# Side-chain swaps in an antibody Fv against a Streptomyces DUF1272 protein

Target, a DUF1272 domain-containing protein from Streptomyces: MPLEMRDRCERCGGPLLIQTSSARICSYECTFCVSCSDAMQDTCPHCGGELVTRPRRAPSATVEPTISHPDR

Starting Fv, numbered sequentially along each chain: VH: QVQLVQSGAEVKKPGSSVKVSCKASGYTFTHYLIHWVRQAPGQGLEWIGWIYSGEDYTEYNEKFKGKATITADESTNTAYMELSSLRSEDTAVYYCARDNGLIDLAYWGQGTLVTVSS VL: DIQMTQSPSTLSASVGDRVTITCRSSQSLLYHHGYVYLEWYQQKPGKAPKLLIYKASTLESGVPARFSGSGSGTEFTLTISSLQPDDFATYYCFQHKSLPPTFGQGTKVEVK

Modelled complex:
């Protein structure tokens, strides 16, 4: 299964752009912004596991938008 | 000790605005959300919105968009909520509260009564 | 919006009684690993609400052991095993799984 690229911090609600934003994830892919992760001492509040840096998604060489959307 | 101290009660006329303050102490202001919650007389609790000053990010209950504006000043560790175009149904006690990591509102201000009457 | 419905709206009880308050959500509040986006708050007249229980069943620090919470999914209970004079108050459930976070309408526990 590919990594689920969640586009919102699960603590503060702030946007996380999949190509540019730094984000932290636990092993179950709960996703947080760096600021929230730091405030939680890199510990996932859902499972209690570590939060580690999520890889950014590289821009696709082939882009297939289905609908025009604002950045996420 | 975590403390949230709110500004005093306000009596306002319809059509005016009010800005309620919430001064925080005892913790790193930019690490936690500040929520605003209202309680109309004899009624239940209603969530208005939050601000995360660490990312300068604000989230609103859709019901209060256009009515409430939430801001913060990191230099004074103070959150604000401004209510515009006041009407009598805006009469309520307004609370600020801090989360304890994941929107569990562990710390509350004392509340600010805003009364809107002519 | 997730609607939170409490029952009863008012409950008359005596010191020493076992008190149970029910909260029902219109959608499941359960997350993986058993995390539950449900809290209980106590409020006395003229005072700010006080957090009693988070994650449906975990007592906040300093809350007496006579308080307990249970439930997952859509149905939750707050139980006071032996009501004390300090426990006459209004109780609210609260969800924060989806925006906007919402409170139940409250349950007033009053002297019989």
């Amino acid at each position: 299964m590919p990594l689920e690229m969640r586009d919102r911090c699960e603590r503060c609600g702030g946007p996380l752009l999949i190509q540019t934003s730094s984000a932290r994830i636990c092993s179950y892919e709960c996703t947080f912004c760096v600021s929230c992760s730091d405030a939680m001492q890199d510990t996932c509040p859902h499972c209690g596991g570590e939060l580690v840096t999520r890889p950014r998604r590289a821009p696709s060489a082939t882009v297939e938008p289905t609908i025009s959307h604002p950045d996420r | 000790q975590v403390q949230l101290v709110q500004s005093g009660a306000e009596v306002k006329k319809p059509g005016s605005s009010v800005k309620v303050s919430c001064k925080a102490s005892g913790y790193t202001f930019t690490h936690y959300l500040i929520h605003w919650v209202r309680q109309a007389p004899g009624q239940g609790l209603e969530w208005i919105g939050w601000i995360y000053s660490g990312e300068d990010y604000t989230e609103y209950n859709e019901k209060f968009k256009g009515k409430a504006t939430i801001t913060a000043d990191e230099s004074t560790n103070t959150a604000y909520m401004e209510l515009s175009s006041l009407r009598s149904e805006d009469t309520a006690v307004y609370y600020c509260a801090r989360d304890n990591g994941l929107i569990d509102l562990a710390y509350w201000g004392q509340g600010t009564l805003v009364t809107v009457s002519s | 919006d997730i609607q939170m419905t409490q029952s009863p709206s008012t409950l008359s009880a005596s010191v020493g009684d076992r008190v149970t308050i029910t909260c029902r959500s219109s959608q499941s509040l359960l997350y993986h690993h058993g995390y539950v986006y449900l809290e209980w708050y106590q409020q006395k007249p003229g005072k700010a609400p006080k957090l009693l229980i988070y994650k449906a069943s975990t007592l906040e620090s300093g809350v007496p052991a006579r308080f307990s919470g249970s439930g997952s999914g859509t149905e939750f209970t707050l139980t006071i095993s032996s009501l004390q004079p300090d426990d006459f108050a209004t109780y609210y459930c609260f969800q924060h799984k989806s925006l906007p976070p919402t409170f139940g309408q409250g349950t007033k526990v009053e002297v019989k």

None of these binders was made or assayed, so every structure and outcome is a prediction.

## Light-chain tyrosine 37 to glycine

Q: This CDR-L1 tyrosine rests against target His46 and hydrogen-bonds to it. What happens without its side chain?

A: The variant ranks lower than the starting design and has no reliable pose. Glycine offers neither ring nor hydroxyl, so the hold on His46 probably suffers.

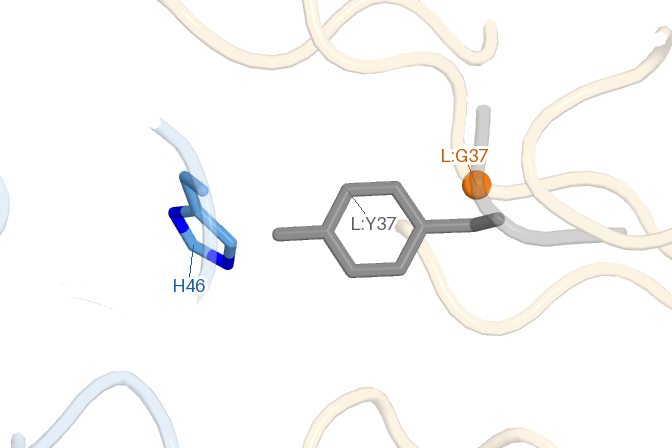
Light-chain tyrosine 37 to glycine near His46, with the old side chain gray, the new one orange and the target blue. These views use one predicted model apiece and draw its polar contacts as dashes; the text goes by what most predictions agree on, which may be fewer bonds.

## Heavy-chain tyrosine 52 to isoleucine, light-chain tyrosine 31 to lysine

Q: Heavy-chain Tyr52 in CDR-H2 covers target Cys12, Ser35 and Cys36 and hydrogen-bonds to Ser35. Light-chain Tyr31 in CDR-L1 bonds to target Arg6 and Glu10 and touches Cys30 and His46. How does replacing both fare?

A: The ranking is about level, and the starting design stays. Ile52 keeps only Cys12, while Lys31 touches His46 and forms a salt bridge with Glu10. That charge pair, along with a new bond from heavy-chain His31 to target Asp38, may offset the losses.

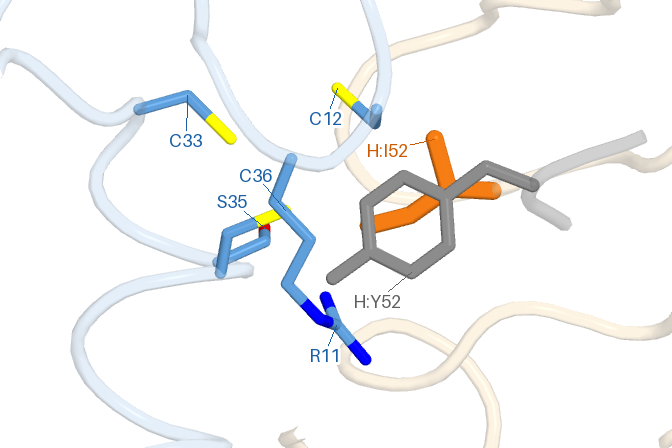
Heavy-chain tyrosine 52 to isoleucine, with target Cys12, Ser35 and Cys36.

## Heavy-chain leucine 33 to tyrosine, light-chain tyrosine 35 to phenylalanine

Q: Leu33 in CDR-H1 contacts target Cys12, and Tyr35 in CDR-L1 lies against target Pro45 and His46. What do these swaps do?

A: The calculation disfavors them and finds no dependable pose. A tyrosine might crowd Cys12, but this variant cannot separate the two effects.

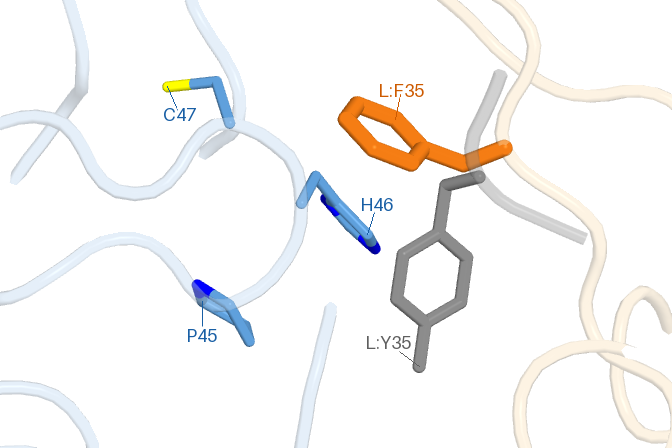
Light-chain tyrosine 35 to phenylalanine, overlaid on the earlier pose near target Pro45, His46 and Cys47.

## Light-chain tyrosine 35 to phenylalanine

Q: What if the ring against target Pro45 and His46 loses its hydroxyl and nothing else changes?

A: This variant also ranks worse, with an uncertain pose. The hydroxyl seems to matter, although it makes no evident hydrogen bond to the target, so the contacts do not explain why.

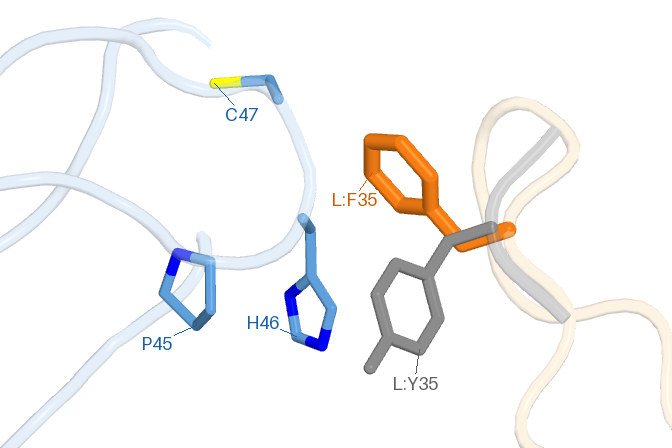
Light-chain tyrosine 35 to phenylalanine alone, superimposed on the earlier pose beside target Pro45, His46 and Cys47.

## Heavy-chain glycine 101 to proline

Q: The backbone of Gly101 in CDR-H3 hydrogen-bonds to target Arg11. How does proline compare?

A: It outperforms glycine in silico, making this the best design so far. Pro101 gives up the bond but meets Met40 in a target helix. Nonpolar contact and a stiffer loop probably repay the loss.

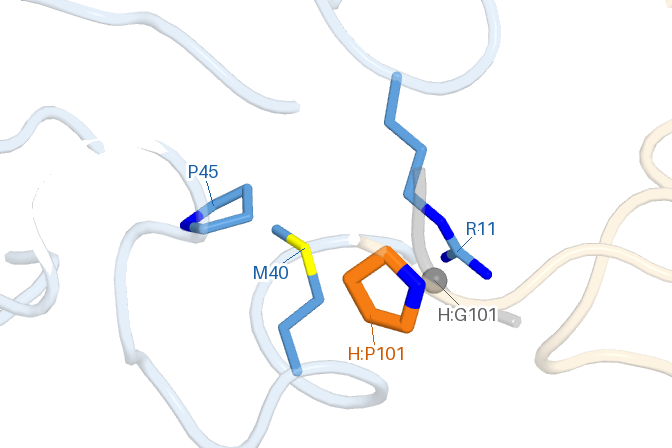
Heavy-chain glycine 101 to proline, with target Arg11, Met40 and Pro45.

## Heavy-chain threonine 30 to glycine, light-chain tyrosine 37 to valine

Q: Thr30 in CDR-H1 grazes target Ser35, while Tyr37 bonds to target His46. What follows when both shrink?

A: The variant is expected to be a far weaker binder, and its placement is unreliable. Valine, like glycine earlier, cannot supply the side-chain bond to His46, though the heavy-chain swap may contribute too.

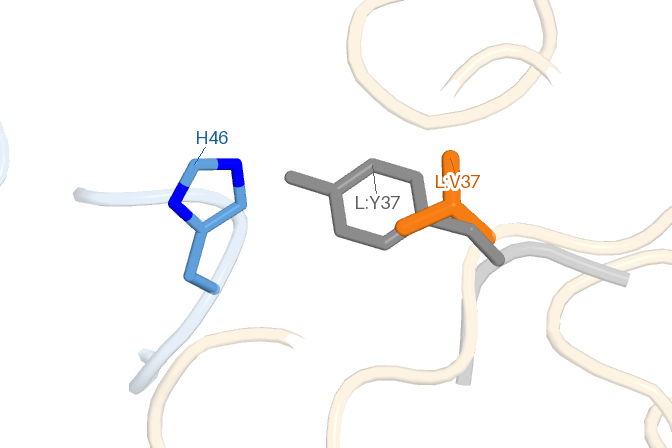
Light-chain tyrosine 37 to valine beside target His46.

## Heavy-chain tyrosine 52 to phenylalanine and tyrosine 57 to histidine

Q: Tyr52 hydrogen-bonds to target Ser35 and Cys36. Tyr57, also in CDR-H2, lines the target loop from Cys12 to Pro15 and bonds to Arg8 and the Gly13 backbone. Where does this pair rank?

A: Higher, and both swaps are carried forward. Phe52 still covers Cys12, Ser35 and Cys36, while heavy-chain Glu55 now bonds to Ser35, perhaps replacing the hydroxyl. His57 keeps the Gly13 bond and lies against Gly13 and Gly14, whose exposed backbone may suit a compact polar ring. Neither swap can be credited alone.

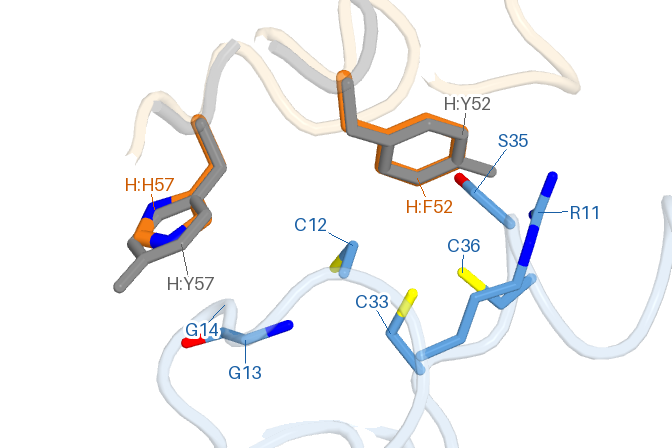
Heavy-chain tyrosine 52 to phenylalanine and tyrosine 57 to histidine, with target Cys12, Gly13, Gly14, Ser35 and Cys36.

## Heavy-chain glutamate 59 to glycine, light-chain tyrosine 35 to leucine

Q: Glu59 in CDR-H2 brushes target Cys12 and Gly13, and Tyr35 rests on target Pro45 and His46. How do smaller residues do?

A: They rank far worse. Gly59 has no lasting target contact, Leu35 keeps only His46, and heavy-chain Pro101 and Leu102 lose touch with Arg11. The result fits a preference for tyrosine at light-chain 35 without isolating it.

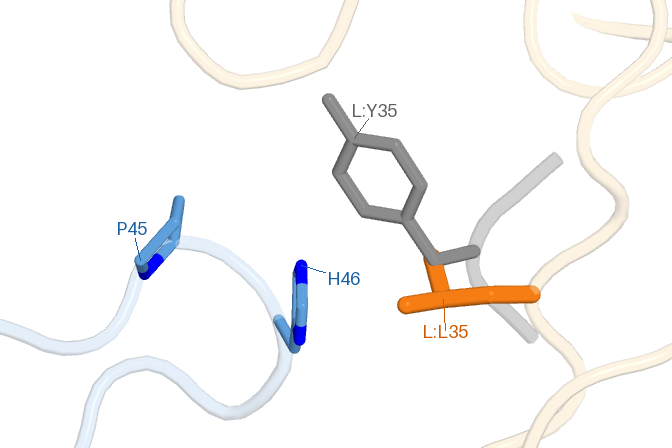
Light-chain tyrosine 35 to leucine near target Pro45 and His46.

## Heavy-chain histidine 57 to glutamine

Q: His57 lies on target Gly13 and Gly14 and bonds to the Gly13 backbone. What does another polar side chain do here?

A: Glutamine is strongly disfavored by the calculation, and no trustworthy pose emerges. Both tyrosine and histidine fit here, suggesting that a flat ring matters beyond the ability to hydrogen-bond.

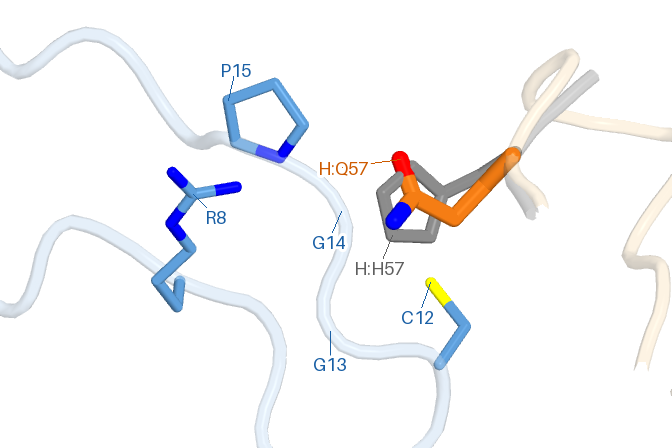
Heavy-chain histidine 57 to glutamine, with target Arg8 and Cys12 through Pro15.

## Heavy-chain histidine 31 to tyrosine and leucine 102 to isoleucine

Q: His31 in CDR-H1 touches target Ala39 and bonds through its backbone to Arg11. Leu102 in CDR-H3 contacts target Arg11, Pro45 and His46. What is the effect of swapping both?

A: The variant is expected to be a stronger binder and becomes the best design so far. Heavy-chain Tyr31 keeps the histidine's contacts, while Ile102 retains only Pro45. Light-chain Tyr31 regains target Arg6 and Cys30, but other contacts fade, leaving no clear explanation.

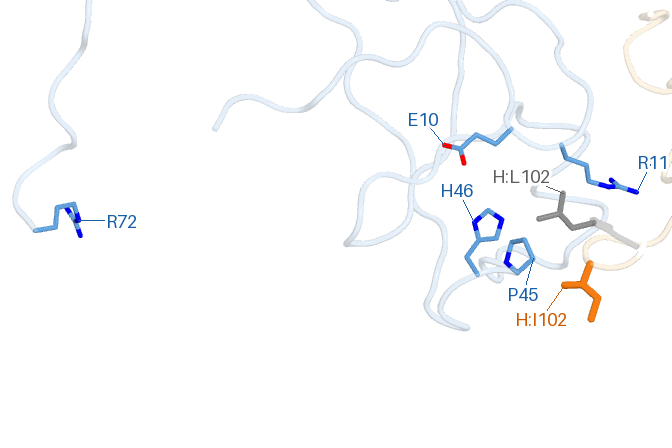
Heavy-chain leucine 102 to isoleucine, with target Arg11, Pro45 and His46.

## Light-chain histidine 33 to aspartate and tyrosine 37 to glutamine

Q: His33 in CDR-L1 sits against target Tyr28 and Cys47, and Tyr37 bonds to target His46. How do these polar replacements perform?

A: They underperform in silico. Asp33 keeps Tyr28 but loses Cys47, and Gln37 hardly reaches His46. Glutamine is probably too short to stand in for tyrosine, though either swap could be responsible.

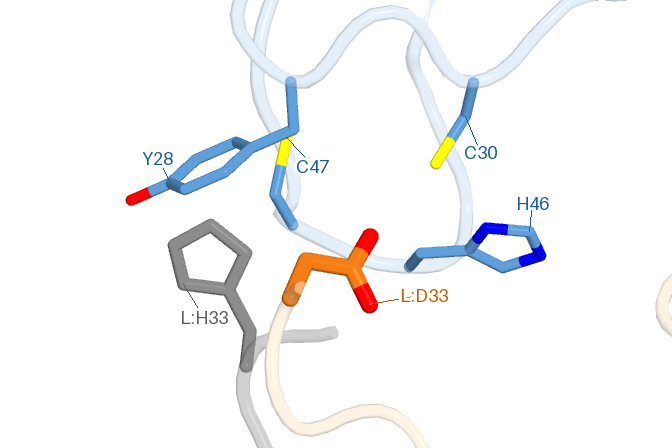
Light-chain histidine 33 to aspartate near target Tyr28, His46 and Cys47.

## Heavy-chain phenylalanine 52 to tyrosine and aspartate 104 to proline

Q: Phe52 covers target Cys12, Ser35 and Cys36, whereas Asp104 in CDR-H3 makes no consistent target contact. What does this combination yield?

A: It ranks lower. Tyr52 keeps the packing and restores a bond to the Ser35 backbone, and Pro104 stays off the target. The contacts do not account for the drop, but an added hydrogen bond clearly guarantees no gain.

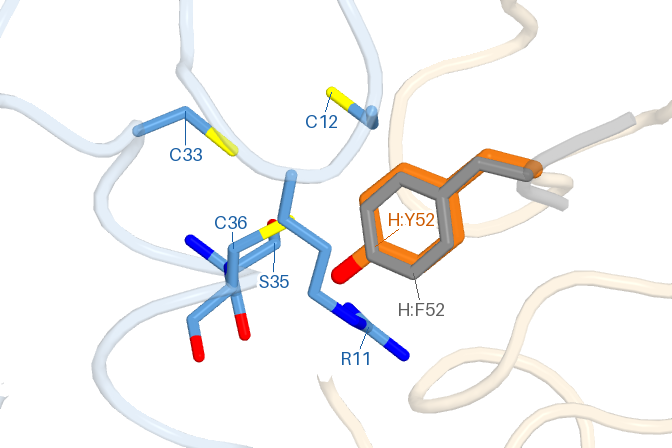
Heavy-chain phenylalanine 52 to tyrosine, with target Cys12, Ser35 and Cys36.

## Heavy-chain glycine 54 to alanine and aspartate 104 to proline

Q: Gly54 in CDR-H2 just skims target Ser35, and Asp104 has no regular partner on the target. How does this pairing rank?

A: Better, so both swaps are kept. Neither new residue adds direct contact, but heavy-chain Leu33 and Pro101 now meet target Arg11, and His57 bonds to the Cys12 backbone. Alanine and proline both restrict backbone motion and may steady the loops. Since Pro104 also appears in the preceding, lower-ranked variant, its own effect is unclear.

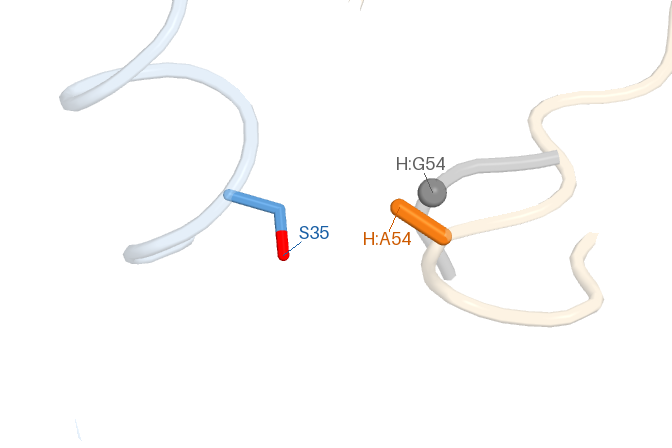
Heavy-chain glycine 54 to alanine beside target Ser35.

## Heavy-chain histidine 57 to arginine and proline 101 to glycine

Q: His57 bonds to the backbone of target Cys12 and Gly13, and Pro101 contacts target Arg11, Ala39 and Met40. What comes of more flexible residues?

A: The variant ranks far lower. Arg57 touches only Gly14, Gly101 scarcely meets Arg11 and Met40, and heavy-chain Leu33 and Trp50 lose contacts with the Arg11–Cys12 stretch. Both swaps plausibly hurt, in line with the earlier single swaps at these positions.

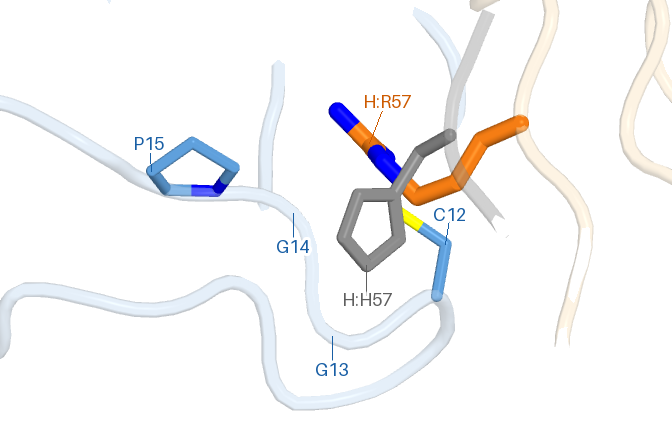
Heavy-chain histidine 57 to arginine, with target Cys12 through Pro15.

## Heavy-chain phenylalanine 52 to glycine and glutamate 55 to valine

Q: Phe52 rests on target Cys12, Ser35 and Cys36. Glu55 in CDR-H2 touches target Cys33 and bonds to Ser35. What does the calculation make of these swaps?

A: It strongly disfavors them. Gly52 has no stable target contact, Val55 touches only Cys12, and His57 loses its bond to Cys12. Removing both the ring and the polar partner probably leaves the Ser35–Cys36 helix poorly held.

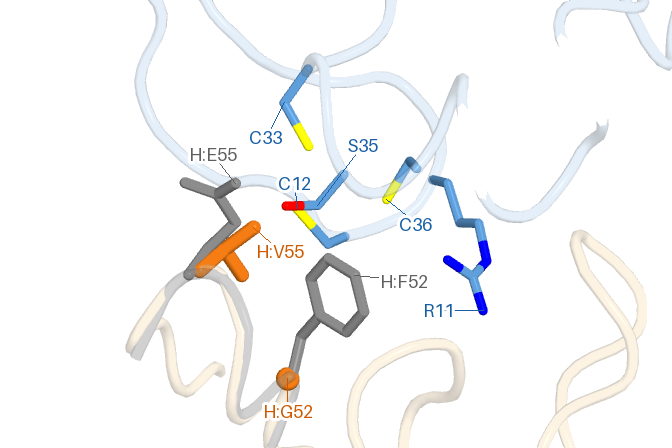
Heavy-chain phenylalanine 52 to glycine and glutamate 55 to valine, with target Cys12, Cys33, Ser35 and Cys36.

## The final design

The best design overall carries heavy-chain Tyr31, Phe52, Ala54, His57, Pro101, Ile102 and Pro104, with the light chain unchanged. It ranks far above the start, and its interface is predicted with confidence.

Final sequence: VH: QVQLVQSGAEVKKPGSSVKVSCKASGYTFTYYLIHWVRQAPGQGLEWIGWIFSAEDHTEYNEKFKGKATITADESTNTAYMELSSLRSEDTAVYYCARDNPIIPLAYWGQGTLVTVSS VL: DIQMTQSPSTLSASVGDRVTITCRSSQSLLYHHGYVYLEWYQQKPGKAPKLLIYKASTLESGVPARFSGSGSGTEFTLTISSLQPDDFATYYCFQHKSLPPTFGQGTKVEVK

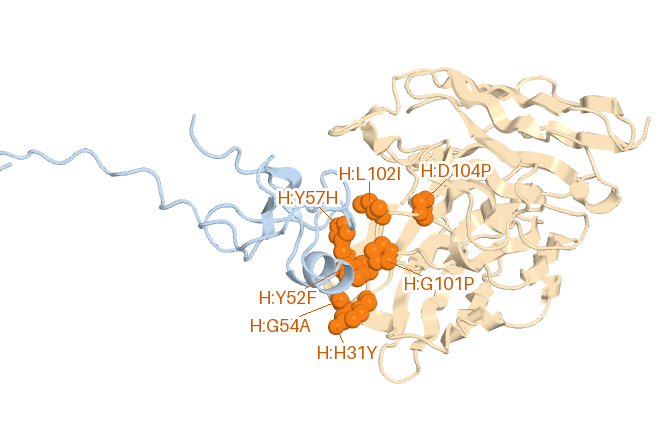
The final complex, with the target pale blue, the binder pale orange and the changed side chains as orange spheres.

## What this target wants

The predictions favor a heavy chain that surrounds the target's Arg11–Gly14 loop. Asp99 supplies a negative charge for Arg11, Leu33 and Trp50 cover Cys12, and a hydrogen-bonding ring at 57 follows the glycines. Against the target's helices, they favor a hydrophobic ring at heavy-chain 52, a polar partner for Ser35 at 55 and proline at 101 beside Met40.

On the light chain, they favor tyrosines at 35 and 37 around target Pro45 and His46, a partner for target Glu10 at 31, and His33 against target Tyr28 and Cys47.

The clearest swaps to avoid are glutamine at heavy-chain 57, phenylalanine at light-chain 35 and glycine at light-chain 37. Every variant that replaces either of those light-chain tyrosines ranks lower, as does every variant that introduces a glycine, although most of these include a second swap.